# Minibinder variants against a bacterial ribosome hibernation promotion factor

The target is ribosome hibernation promotion factor, from bacteria.

Target sequence: MDLVLNGRGARITDRIREVARQKLSRLERMEPRVTRLQVEIISERNPRLGGAHRVEAAFDTPRHTFRAHADAPDVEAALDVVVEKLERQIRDHREKRRAKLIAGASRVKSAGNHERAPE

Starting binder: LLRTFEMEFSLSPDGKTAVISIAFYEDGELIDQYGILARPRSALAVLRRILAKYGDRGFRGLRRRLNDAMAALEEAIRRAQ

A model of the two together, with the target as the first chain:
């Protein structure tokens, strides 16, 4: 599993690298088939725009790429929001797949179907 | 317009992990930066994209430095087979 960080107008500090690495570990536990996390950090130079930082990320698996972005005044804050969005998408994808499997099992027993268990 | 770059490259002793940092400057101002912690095949793909983006933009010595790193990555891929 690979980590690629890219920064425009912002220096990628050792702290940012460690935060990204820790978050990747968490995401990998949720989705062990992850092959790559790519993170781009783009810093706005114009102070009138609040000096905001944009973080964009792609979380690659063999079957699907999950993407998220966020803007925040602080790079770590933007990164946290992006990771939370990716966690949500991964969780939703897993729940959708579980629901399909349960529905498929119920269809095989069409004559005698019950209410499905909640999930 | 003065264009400079900084690059560090290392490969783990087992040849399975590349660590690369590259920073690009115009007149001393940081314009772009990359941090790569990846298996050699993935790192190689990233360096190829960087070469395509910056290879003929007046960063003196960049092409040679990238080609050297890519050659080392290609050798690491070959040894793992």
């Amino acid at each position: 599993m690979d980590l690629v960080l890219n920064g425009r107008g912002a220096r990628i500090t050792d702290r940012i690298r460690e935060v990204a690495r820790q978050k990747l570990s968490r995401l990998e536990r949720m989705e062990p088939r992850v092959t790559r996390l790519q993170v781009e950090i783009i810093s706005e130079r114009n102070p009138r725009l609040g000096g905001a930082h944009r973080v964009e990320a792609a979380f690659d698996t063999p079957r699907h790429t999950f993407r998220a972005h966020a803007d925040a005044p602080d790079v770590e804050a933007a990164l946290d929001v992006v990771v939370e969005k990716l966690e949500r998408q991964i969780r939703d994808h897993r729940e959708k797949r579980r629901a399909k499997l349960i529905a498929g099992a119920s269809r095989v027993k069409s004559a005698g179907n019950h209410e499905r268990a909640p999930e | 317009l003065l264009r400079t770059f900084e690059m560090e490259f290392s490969l783990s002793p087992d040849g399975k992990t590349a660590v690369i940092s590259i920073a690009f400057y115009e007149d001393g101002e940081l314009i772009d930066q990359y941090g790569i912690l990846a298996r050699p095949r993935s790192a190689l793909a990233v360096l190829r994209r960087i070469l395509a983006k910056y290879g003929d933009r007046g960063f003196r010595g960049l092409r040679r430095r990238l080609n050297d790193a890519m050659a080392a990555l290609e050798e690491a891929i070959r040894r793992a087979q």

Every structure and binding outcome here comes from calculation rather than experiment.

## A38H+R39Q

Q: Binder A38, on strand 3, and R39, in the following loop, both lie against target D2. R39 also makes a salt bridge and a backbone hydrogen bond with D2, and bonds to the backbone of target T35. What do histidine and glutamine do here?

A: Predicted affinity decreases sharply, and the starting design remains the parent. The variant has no reliable modelled placement. Losing the charge opposite D2 is a plausible cause, though the bulkier histidine may contribute.

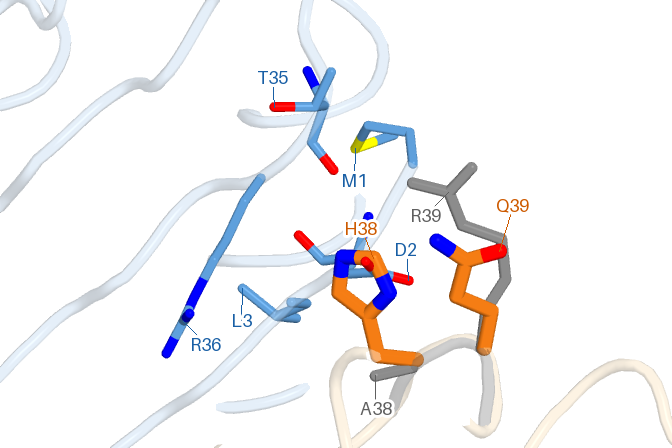
A38H+R39Q laid onto the parent's pose, with old side chains gray, new ones orange, and target M1, D2, L3, T35 and R36 blue. In every panel, a dashed line is a polar contact in that particular model; the text counts only contacts that most of the models share.

## L37N+R49L

Q: Binder L37 pairs backbone to backbone with target L3, while R49, on binder helix 1, sits near target R36. How do asparagine and leucine fare?

A: The pair is computed to be favorable and becomes the parent. N37 keeps the backbone bond, and L49 makes no lasting target contact. Binder Q33 stops resting on target R11, and binder K53 is no longer near target R8. Relief of repulsion between positive charges may explain the gain, but neither mutation is tested alone.

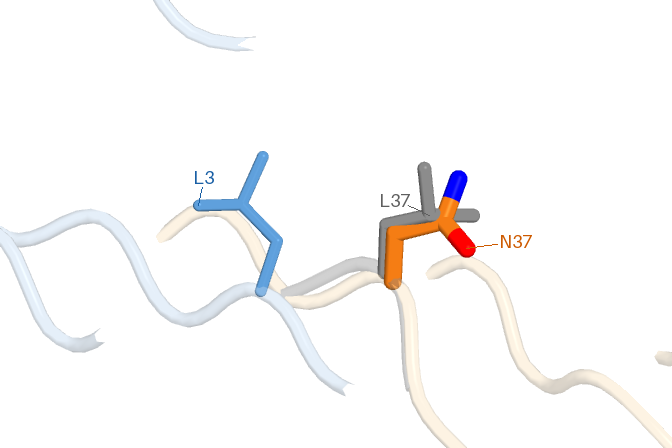
L37N beside target L3.

## L30F

Q: Binder L30, on strand 3, rests against target loop residue R11. What does an aromatic ring change?

A: Predicted affinity is about the same, so the parent stays. F30 reaches target G9 and A10 as well as R11. Binder Y25 settles against R11 and binder S42 against target D2, while binder K53 again approaches target R8. The broader contact apparently brings no net benefit.

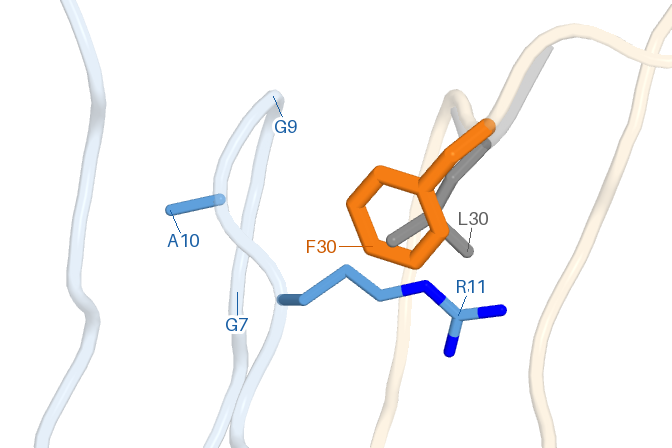
L30F with target G7, G9, A10 and R11.

## I36S

Q: Binder I36, on strand 3, only grazes target L3 and V4. What happens with serine?

A: The calculation strongly disfavors it, and I36 is retained. S36 hydrogen-bonds to target N6, but binder V46 loses contact with target V4. Isoleucine may support the hydrophobic packing between the binder's strand and helix in a way that a small polar residue cannot.

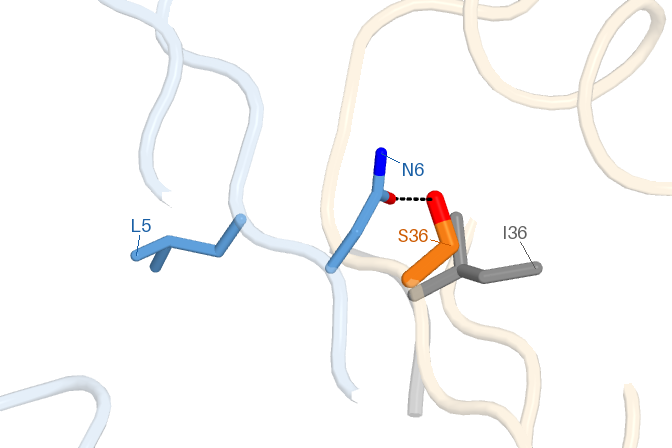
I36S near target L5 and N6, with the parent laid onto the variant's pose.

## Y34S+S42H

Q: Binder Y34, on strand 3, lies against target N6, and S42, on binder helix 1, hydrogen-bonds to target D2. What if the first shrinks and the second grows?

A: Predicted affinity decreases greatly, leaving the parent in place. No trustworthy complex emerges. Removing the tyrosine's packing or crowding D2 with histidine could each be responsible.

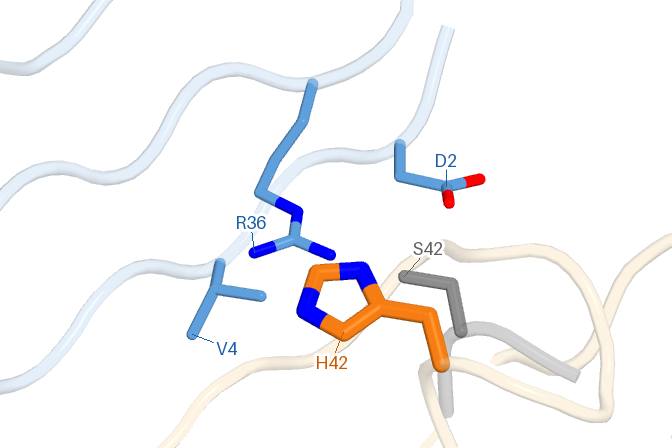
S42H with target D2, V4 and R36.

## G35E

Q: Binder G35, on strand 3, pairs with the backbone of target L5. What follows from giving it a glutamate side chain?

A: Predicted affinity increases, and this variant becomes the parent. E35 keeps the backbone bond, lies against target I12 and R17, and forms a salt bridge with R17. Elsewhere, binder E29 pairs with target R45, binder S42 nestles against target D2, and binder K53 nears target R8. The side chain probably helps by filling space that glycine leaves empty, with charge a possible extra.

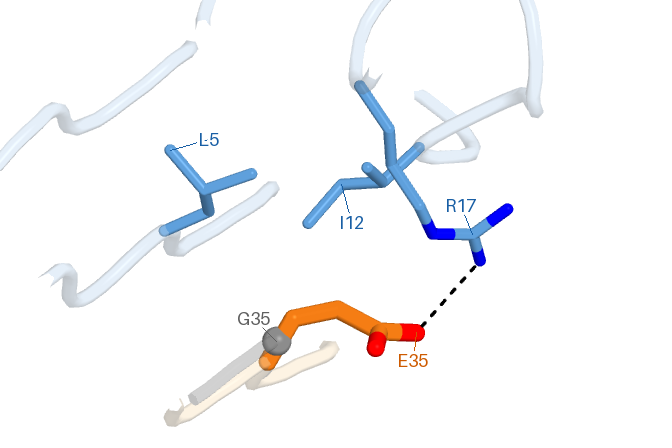
G35E with target L5, I12 and R17.

## L30F with E35 present

Q: Binder L30 still touches target R11. How does phenylalanine fare in this parent?

A: It is computed to be roughly neutral and is not kept. The ring again covers target G9, A10 and R11, suggesting that extra coverage of this loop is worth little.

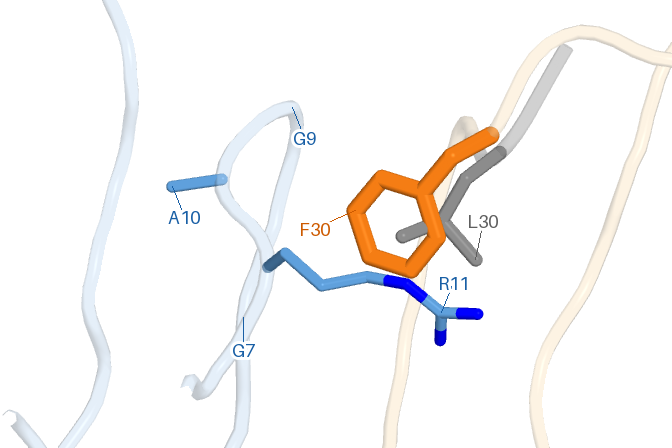
L30F beside target G7, G9, A10 and R11.

## A38G+R39V

Q: Binder A38 and R39 both touch target D2, with R39 supplying a salt bridge and also bonding to target T35. What about glycine and valine?

A: This variant is computed to be highly unfavorable and is set aside. G38 hardly reaches D2, and V39 keeps only its backbone bond to it. The bridge from binder E29 to target R45 also disappears. Losing the arginine's interactions likely matters, although glycine may also loosen the strand.

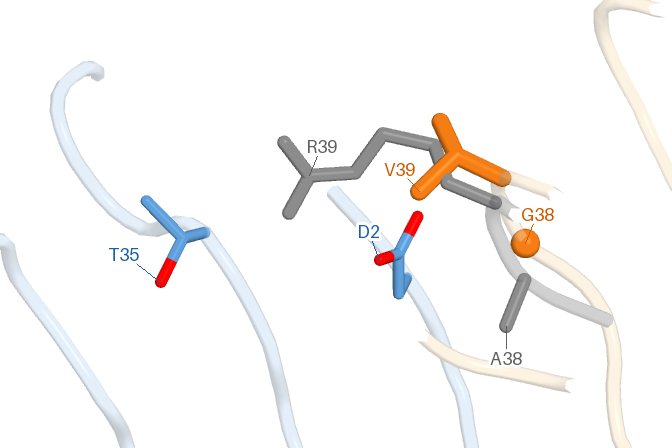
A38G+R39V with target D2 and T35.

## E29D+A38Q

Q: Binder E29, on strand 3, forms a salt bridge with target R45, and binder A38 sits against target D2. What comes of shortening one and lengthening the other?

A: Predicted affinity decreases steeply, so the parent stands. The calculation cannot place the variant with confidence. Glutamine may be too large beside D2, but the effect of E29D cannot be separated.

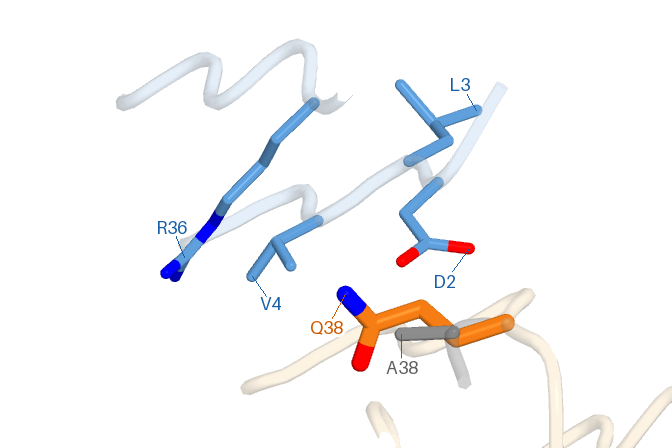
A38Q with target D2, L3, V4 and R36.

## N37I+V46H

Q: Binder N37 pairs with the backbone of target L3, and V46, on binder helix 1, touches target V4. How are isoleucine and histidine received?

A: They are disfavored by the calculation, and neither is kept. Both contacts persist, although binder S42 no longer fits closely against target D2. The larger, more polar histidine may suit V4 less well, but the contacts do not settle the cause.

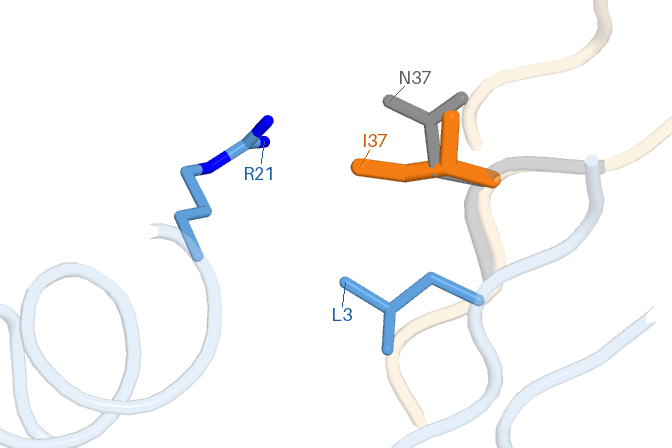
N37I with target L3 and R21.

## E29G+N37E

Q: Binder E29 bridges to target R45, while binder N37 bonds to target L3 through its backbone. What if the glutamate moves from one position to the other?

A: Predicted affinity is essentially unchanged, and the parent continues. G29 has no stable target contact, while E37 keeps the backbone bond and gains a salt bridge with target R21. Either the two bridges offset each other or neither contributes much.

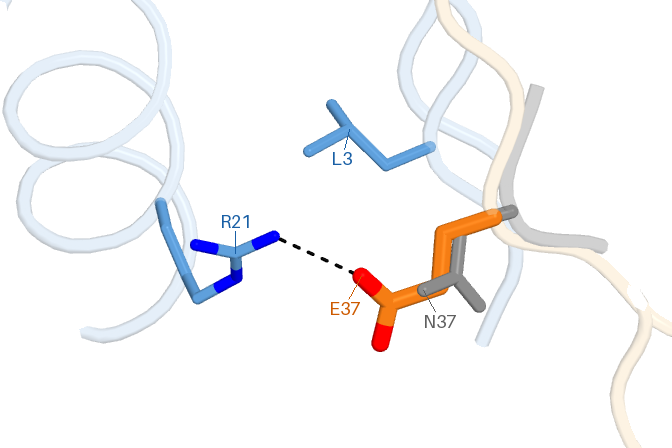
N37E with target L3 and R21.

## E35L+N37K

Q: Binder E35 bonds to the backbone of target L5, touches target I12 and bridges to target R17. Binder N37 pairs with target L3. What do leucine and lysine do?

A: The calculation rates the variant about level with the parent, which stays. Both backbone bonds survive, and L35 lies against L5, I12 and R17 without a salt bridge. Hydrophobic packing seems able to stand in for the charge, though N37K complicates that reading.

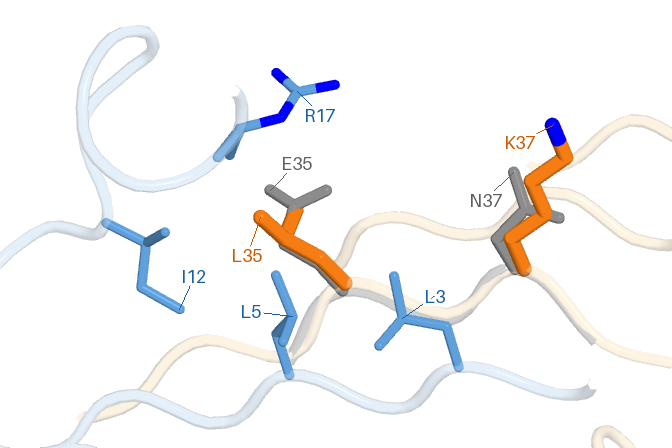
E35L+N37K with target L3, L5, I12 and R17.

## Q33Y

Q: Binder Q33, on strand 3, makes backbone bonds to target N6 and G7. Its side chain touches target I12 and hydrogen-bonds to that residue's backbone. How does tyrosine compare?

A: Predicted affinity decreases, and Q33 remains. Y33 keeps the bonds to N6 and G7 and still touches I12, but the hydrogen bond to I12 is gone, as is binder E35's contact with it. Glutamine's amide probably fits this backbone site better than a rigid ring does.

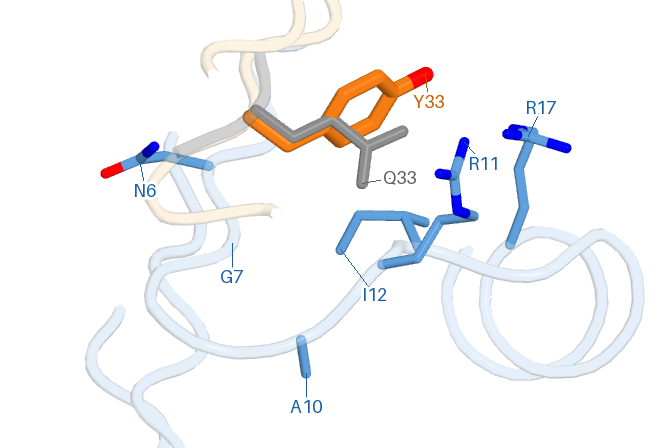
Q33Y with target N6, G7, A10, R11, I12 and R17.

## E29A+V46A

Q: Binder E29 pairs with target R45, and binder V46 meets target V4. What if both become alanine?

A: The change is computed to be unfavorable and is dropped. Neither alanine holds a target contact, and binder Q33 loses its backbone bond to target N6. Since E29G+N37E tolerates losing E29, the missing valine packing is the likelier cause.

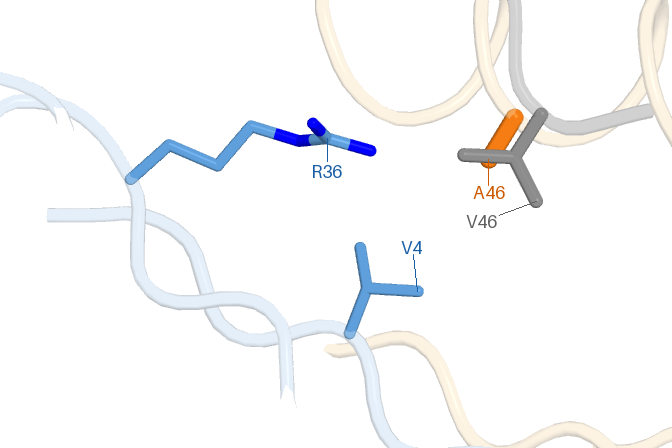
V46A with target V4 and R36.

## N37E

Q: Binder N37 shares a backbone hydrogen bond with target L3. What does glutamate do here on its own?

A: Predicted affinity holds about steady, and the parent is retained. E37 preserves that bond and again bridges to target R21. Together with E29G+N37E, this suggests that neither the R21 bridge nor the one to target R45 adds much.

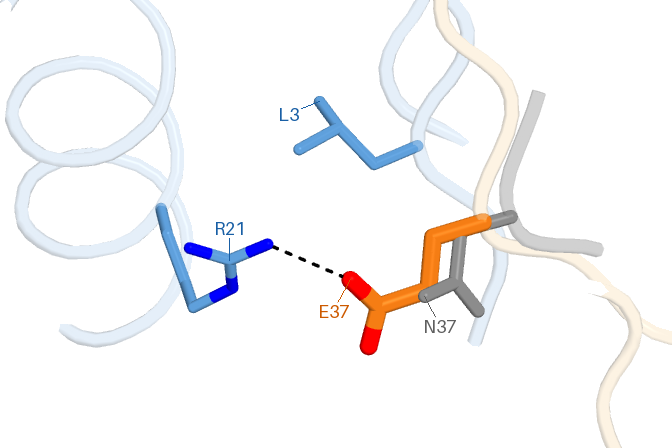
N37E beside target L3 and R21.

## N37H+S42K

Q: Binder N37 pairs with target L3, while binder S42 touches and hydrogen-bonds to target D2. How do histidine and lysine fare?

A: They are strongly disfavored by the calculation and are not adopted. H37 keeps the backbone bond. K42 touches D2 but forms neither a hydrogen bond nor a salt bridge, despite its opposite charge. Because position 37 accepts several residues, replacing the small serine is the more likely cause.

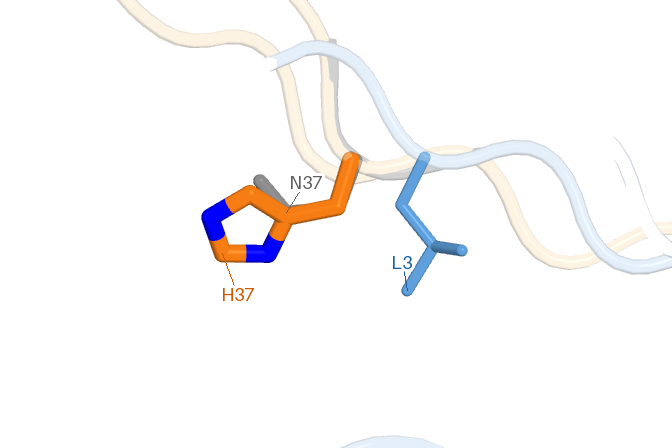
N37H beside target L3.

## L37N+R49L+G35E

The best design overall carries these three mutations, and its predicted affinity is far higher than that of the starting binder. Its interface is modelled with confidence.

Final binder: LLRTFEMEFSLSPDGKTAVISIAFYEDGELIDQYEINARPRSALAVLRLILAKYGDRGFRGLRRRLNDAMAALEEAIRRAQ

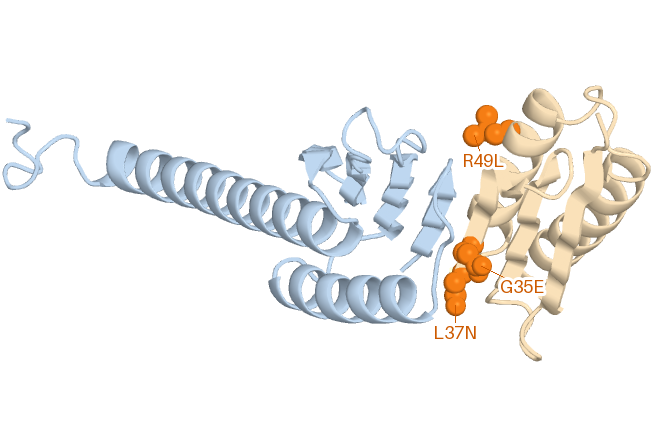
The whole final complex, with the target pale blue, the binder pale orange and the side chains of G35E, L37N and R49L as orange spheres.

## What this target wants from a binder

The predictions favor a binder strand that pairs with the target's backbone, joining binder positions 33, 35 and 37 to target G7, L5 and L3. Position 35 does better with a side chain that reaches target I12 and R17: glutamate serves, and leucine appears to as well. At 33, glutamine's hydrogen bond to the I12 backbone is preferred to tyrosine's bulk. Position 37 seems to act mainly through its backbone.

Around target D2, the favored binder arrangement is a small A38, a positively charged R39 and a compact, hydrogen-bonding S42. Every variant that alters this group has much lower predicted affinity, although each carries two mutations. Near target V4, the predictions favor hydrophobic binder residues I36 and V46, so serine at 36, and probably alanine or histidine at 46, are best avoided. An uncharged binder residue at 49 also appears preferable to an arginine facing target R36.

More contacts do not always raise predicted affinity. A larger ring at binder position 30 and salt bridges to target R21 or R45 make little computed difference.